Q: The target is an outer membrane protein beta-barrel domain-containing protein from Flavobacteriaceae.

Target sequence: MKKLLVIAALAFAGLGVVNAQEGSFNGGVNVGFPTGDTSDVSSFAMSVEANYLFDVSETFKVGPSISYLHYFGKDIEINGFGTIEVKDSGFLPVAAAARFVASEKFSVGADLGYGIGISPSGQEGAFYYRPMIGYSVSENVMLQATYTGMSKNSNTVSNFGVGAMFAL

Starting minibinder sequence: SEEEKKIIKEFLKDQKEFIKEYKKDRKKLVKTFKKIEKVAGKDREKYIKLTKKFSKLLINFAKKIIKFGLKAVKTAKKLEALD

A model of the two together, with the target as the first chain:
Amino acid sequence: MKKLLVIAALAFAGLGVVNAQEGSFNGGVNVGFPTGDTSDVSSFAMSVEANYLFDVSETFKVGPSISYLHYFGKDIEINGFGTIEVKDSGFLPVAAAARFVASEKFSVGADLGYGIGISPSGQEGAFYYRPMIGYSVSENVMLQATYTGMSKNSNTVSNFGVGAMFAL
Amino acid sequence: SEEEKKIIKEFLKDQKEFIKEYKKDRKKLVKTFKKIEKVAGKDREKYIKLTKKFSKLLINFAKKIIKFGLKAVKTAKKLEALD
């Protein structure tokens, strides 16, 4: 979906033009390990993300976030049936991100929003939530640990992830 | 093409409206949080009231982000259908 990437970039660029003095762009990549029932159907997850955070105070930041989240499906053996291949799933979470700077190096926060279903065709979206902790290794690089959940109708898709965020 | 230009123009109108609402929500969030900081540890009832207000403002902010994100995906699907 090359056109989705173009539209997402256009959507995010408008924020930078109007808000360059009051906020900052960050980009990041994560790998995730499916948890709970998700581990039965997915072997791992990967994501790329961008956000634009403005200061609510010296220690608290808020702003819009967008990401692409991909779950890799895994084969499931069923006795008497052989192997069933689970398809990959792709989502586009859009959220409000909040970050609290707990100390010079540590941040905590969460993203709350909606994970829009992208693939396979007909993939439904779900409520999206991602608590996180971060450790700043430099002024421009923060390592993070995340728990990502998406829930609809009592079904939850989840992963535990690690990644890095880069000031842009 | 003319159809692609029309679809993109409609999206740019949606983006302009989102940015306008984003600026309003940013101001409200900053003002309300400063009020919370001023009463924290001093007035428990005001702290609770303002924290509830701040939470509602955050939820509304997130709802507008979701709405705009859905419009962006819809725009992308319209453009894909023209190929």

A: The structures and binding effects discussed here are all computed predictions, presumably reasonable guesses but not measurements.

Q: The first step is L29I. In the binder's first helix, L29 only grazes target F54, V56 and V62. What does this substitution do to binding?

A: Predicted binding is about unchanged. I29 rests against target F54 and V56, while the binder's own F54 loses contact with V56, so gain and loss may cancel. The starting design stays.

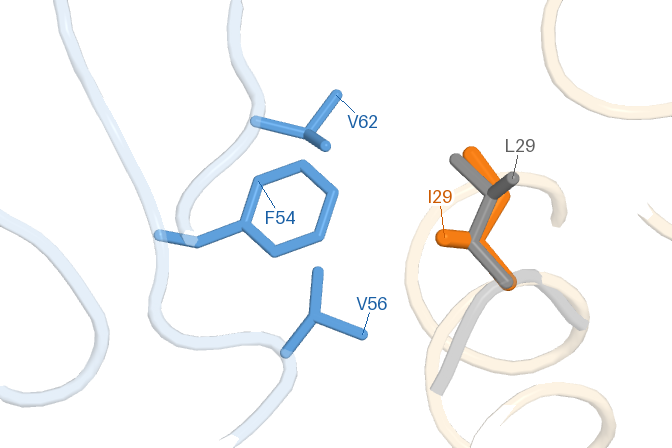
L29I near target F54, V56 and V62, with the old side chain gray, the new one orange and target residues blue. Throughout, dashed lines are the polar contacts of just the one model drawn; the text goes by what most predictions agree on, which may be fewer bonds.

Q: In the second helix, binder F61 lies against target V62, G63 and A96, and binder A76 against target L4. Would F61M with A76R bind less well than the starting design?

A: Yes, far less well in the prediction, and no reliable bound arrangement emerges. Losing an aromatic ring or putting a long, charged side chain beside a leucine could each hurt, but their effects can't be separated.

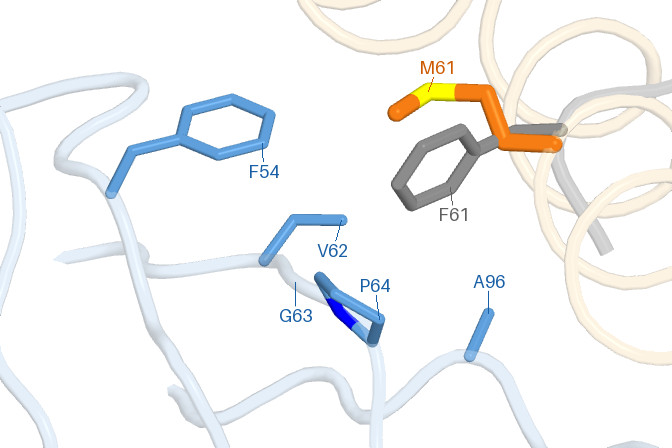
F61M, overlaid on the earlier design's pose, with target V62, G63 and A96.

Q: Binder Y22, in the first helix, touches target L15, N19, F54 and P64. True or false: Y22R would boost affinity.

A: False; predicted affinity falls sharply, and the binder can't be placed with confidence. A flexible, charged arginine probably suits this largely nonpolar pocket poorly.

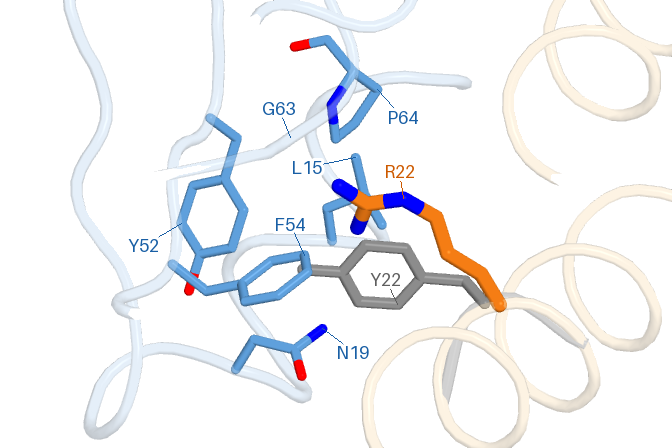
Y22R, overlaid on the earlier design's pose, with target L15, N19, F54 and P64.

Q: What consequence does Y22G have in that same pocket?

A: Modelled binding becomes much weaker, with no dependable pose. Glycine leaves nothing to fill the pocket and may also loosen the helix.

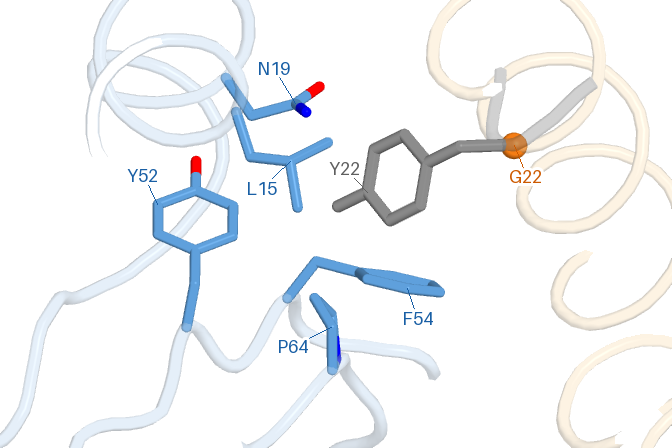
Y22G among target L15, N19, F54 and P64.

Q: Would Y22F bind less well than the design with tyrosine?

A: No, it is predicted to bind about as well. F22 keeps target L15, F54 and P64 and trades N19 for V18 and Y52, while binder R26 moves its hydrogen bond from target N19 to Y52. The ring apparently matters more than the hydroxyl. Y22 is retained.

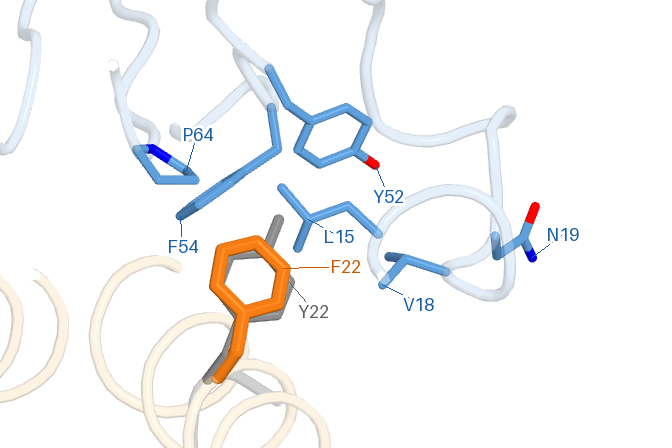
Y22F with target L15, V18, Y52, F54 and P64.

Q: In the second helix, binder I65 sits against target P64, V94, A95 and A96, and binder A76 against target L4. True or false: I65W with A76F would raise affinity.

A: False; computed affinity drops steeply, and the binding geometry is uncertain. Both substitutions add bulk at existing contacts, so crowding is plausible, though neither can be singled out.

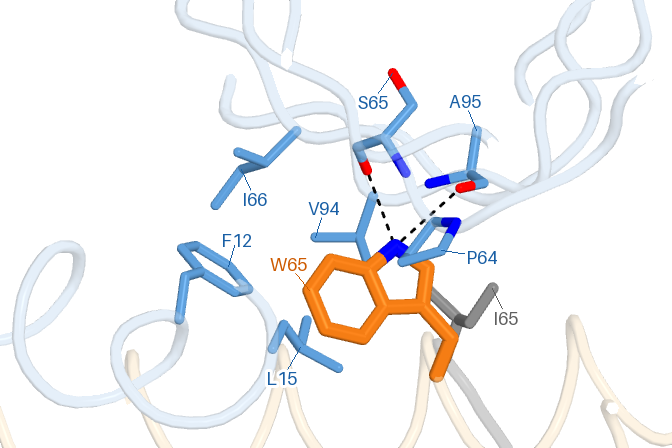
I65W beside target P64, V94 and A95.

Q: Binder I19, in the first helix, touches target G14 and V18, and binder V73, in the second, touches target I116. How do I19M and V73I together affect binding?

A: It is predicted to become much weaker. M19 meets target L15 and V18, and I73 reaches target L4 and L92 as well as I116. Binder F61 trades target G63 for F54, and binder F11 and L12 both lose target L10. The pair may disturb the first helix's fit, outweighing the added contacts.

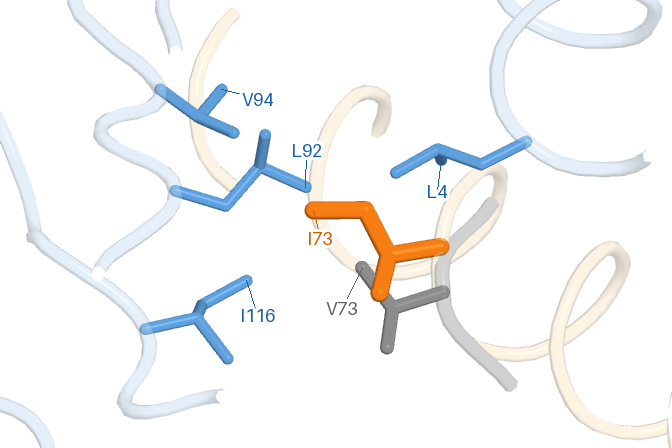
V73I with target L4, L92 and I116.

Q: Binder F18, in the first helix, only brushes target L15. Would F18M bind less well than the best design so far?

A: Yes, less well by the prediction. M18 makes no lasting contact with the target. So small a change in contacts hardly explains the result; perhaps the ring supports neighboring binder side chains.

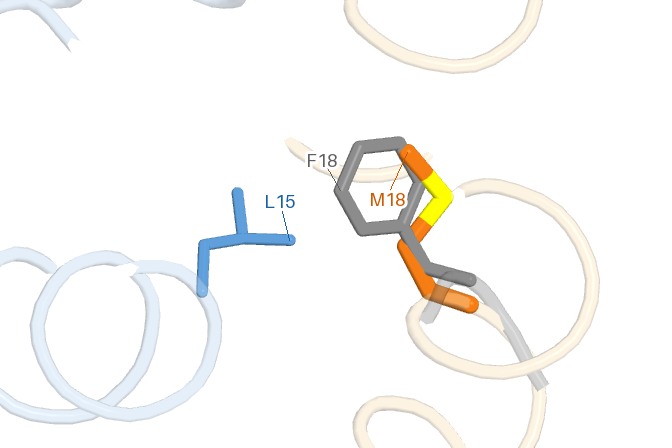
F18M near target L15.

Q: Back at binder Y22, in the pocket of target L15, N19, F54 and P64, true or false: Y22P would improve affinity.

A: False; expected affinity is far lower, and no trustworthy complex forms in the model. Proline removes the aromatic ring and lacks the backbone hydrogen that a helix uses, so both packing and helix shape probably suffer.

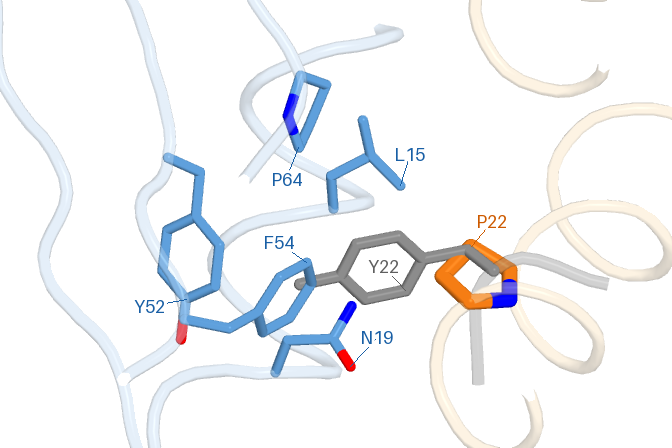
Y22P among target L15, N19, F54 and P64.

Q: And what does Y22S do to binding there?

A: Predicted binding is much weaker, again without a reliable placement. Serine offers a hydroxyl but is small and polar. Since only phenylalanine matches tyrosine among these variants, the pocket appears to need an aromatic ring.

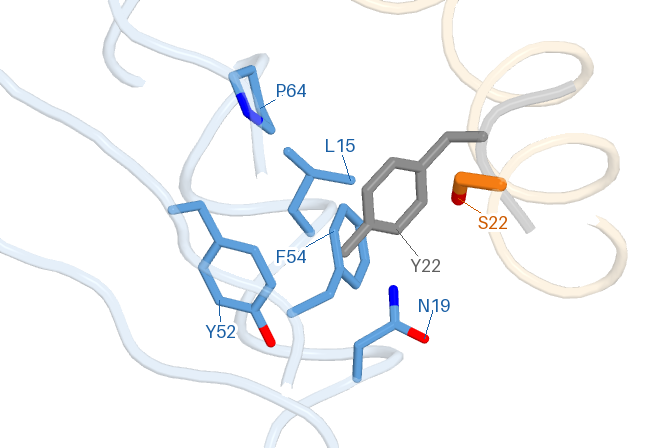
Y22S with target L15, N19, F54 and P64.

Q: Late in the second helix, binder L79 touches target K3 and I7 and makes a backbone hydrogen bond to K3. Would L79Y bind less well?

A: Yes, weaker binding is predicted. Y79 keeps both interactions with K3 but loses I7. Elsewhere, binder L12 loses target L10, and binder L70 gains target Y114. Leucine's branched shape may fit against I7 better than a flat ring does.

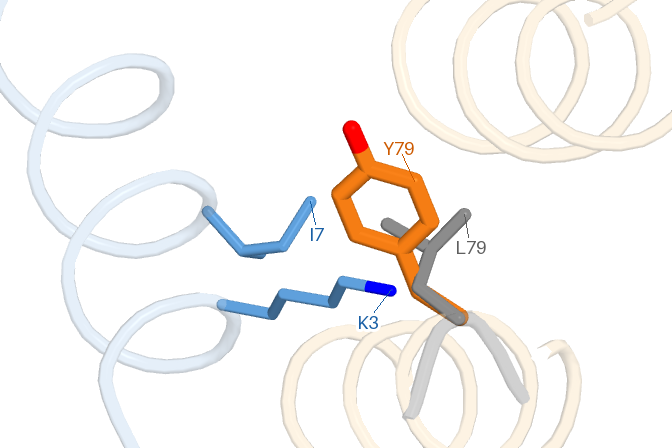
L79Y beside target K3 and I7.

Q: Binder L70, in the second helix, touches target I116. True or false: L70F would boost affinity.

A: True, predicted affinity goes up. F70 keeps I116 and also reaches target Y114, so its broader ring probably covers these two strand residues better. L70F is carried forward in the new best design so far.

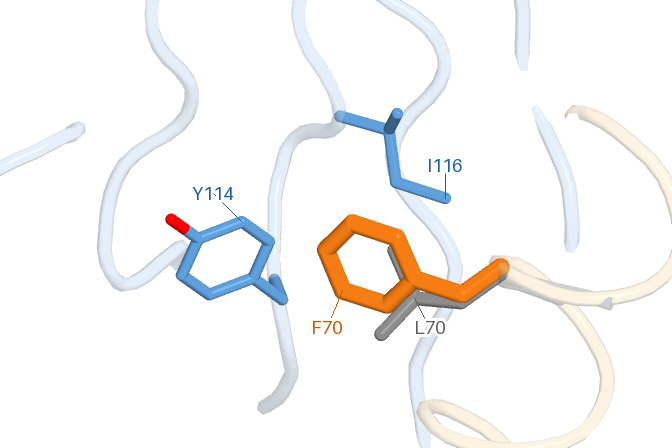
L70F with target Y114 and I116.

Q: The binder's F54, in the second helix, lies against target V56 and F60. What follows from adding F54L to that design?

A: Modelled binding becomes weaker. L54 has no persistent target contact, which suggests that leucine, though hydrophobic, is too short to reach this patch. The phenylalanine stays.

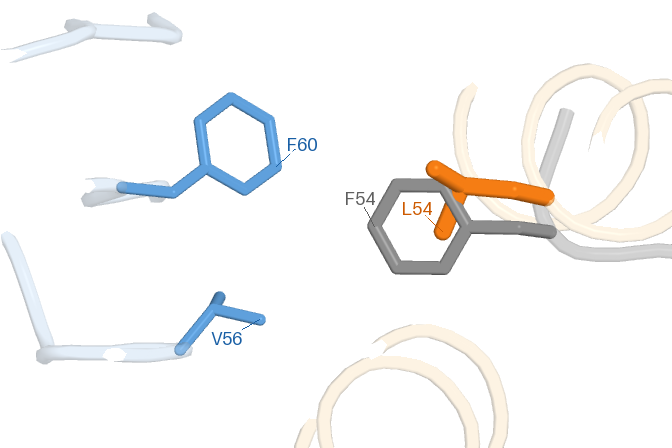
Binder F54L near target V56 and F60.

Q: In the first helix, binder Q15 hydrogen-bonds to the backbone of target L10 and A11. Would Q15R bind less well than the best design so far?

A: No, about as well in the prediction. R15 keeps the bond to L10 and loses the one to A11, but lies along target A11 and G14. That looks like an even trade, and Q15 is kept.

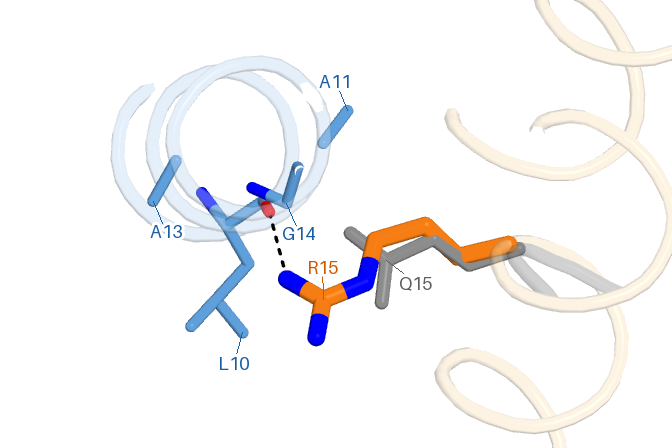
Q15R alongside target L10, A11 and G14.

Q: Binder F61 touches target V62, G63 and A96. True or false: F61W would increase affinity.

A: False; computed affinity falls a long way. W61 keeps those partners and adds target F54 and P64, and binder L79 gains a backbone hydrogen bond to target K3. However, binder L58 loses target V62, and binder I65 loses target V94. The larger ring may wedge its neighbors away from the strands.

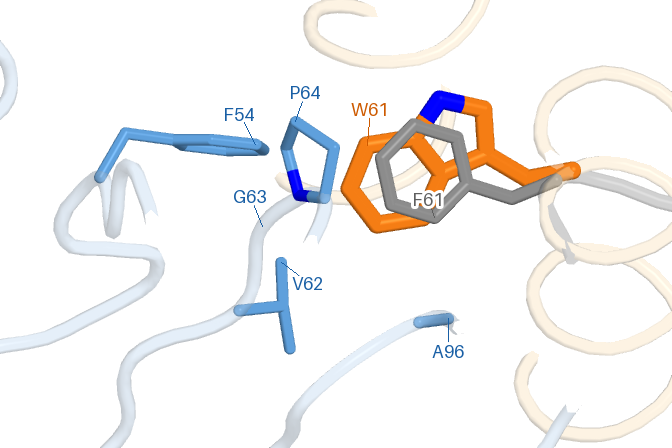
F61W with target F54, V62, G63, P64 and A96.

Q: In the second helix, binder A72 scarcely reaches target I7, and binder K77 has no regular target partner. What do A72I and K77R together do to binding?

A: Predicted binding becomes stronger. I72 nestles against target I7, A8 and A11, plausibly filling space that alanine leaves open, and R77 hydrogen-bonds to the backbone of target G117. Either or both could be responsible, and both join L70F in the best design so far.

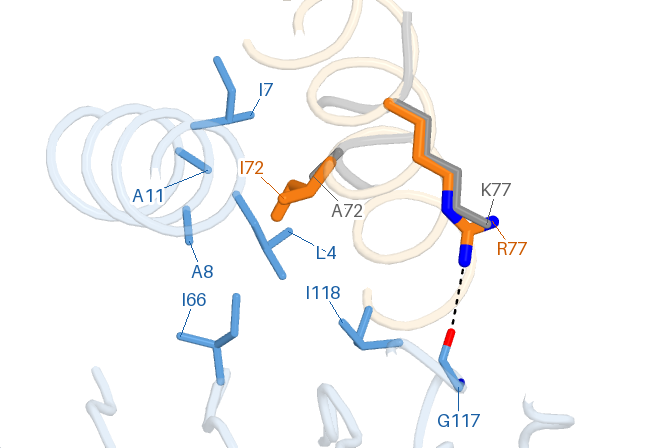
A72I and K77R with target I7, A8, A11 and G117.

Q: In that design, binder F70 touches target Y114 and I116, and binder A76 touches target K3 and L4. Would a step combining F70W and A76D give weaker binding?

A: No, expected binding is about the same. W70 keeps both partners, D76 touches target L4 and hydrogen-bonds to its backbone, and binder I66 gains target V94. Meanwhile, binder I72 loses target A8, and binder R77 and E80 lose their hydrogen bonds to the backbone of target G117 and M1, respectively. The changes seem to offset each other, and neither substitution is kept.

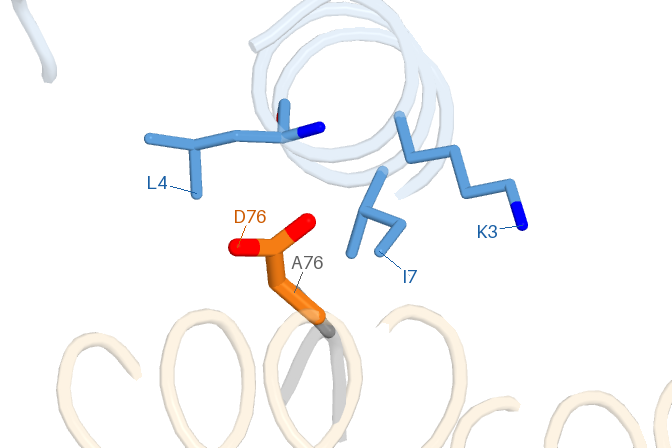
A76D near target K3, L4 and I7.

Q: Which design is best overall?

A: The one carrying L70F, A72I and K77R. It is predicted to bind better than the starting design, and its interface is modelled with confidence.

Final sequence: SEEEKKIIKEFLKDQKEFIKEYKKDRKKLVKTFKKIEKVAGKDREKYIKLTKKFSKLLINFAKKIIKFGFKIVKTARKLEALD

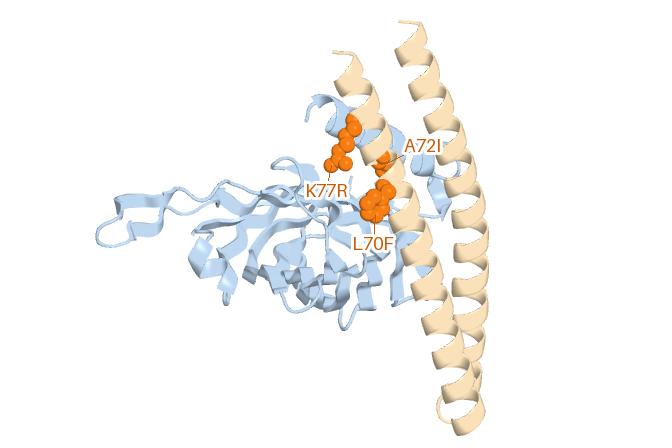
The whole final complex, with the target pale blue, the binder pale orange and the side chains changed by L70F, A72I and K77R as orange spheres.

Q: What does this target want from a binder?

A: The predictions favor a largely hydrophobic face, spread over two helices and fitted to both the target's N-terminal helix and its strands. Binder position 22 appears to need an aromatic ring, tyrosine or phenylalanine, between target L15, F54 and P64. Binder F54, L58, F61 and I65 cover the strands, with phenylalanine preferred to leucine at 54 and to tryptophan at 61. Along the target helix, binder F11 and I19 supply nonpolar contacts, F18 and L79 are worth keeping, and glutamine or arginine at 15 bonds to the backbone.

They also favor an aromatic residue at binder position 70, across target Y114 and I116, and the pairing of isoleucine at 72 with arginine at 77.

The changes they disfavor are small, charged or helix-breaking residues at 22, and the pairs F61M with A76R, I65W with A76F, and I19M with V73I. Extra bulk seems to help predicted binding where there is open space, and is best avoided where it displaces neighbors that already fit.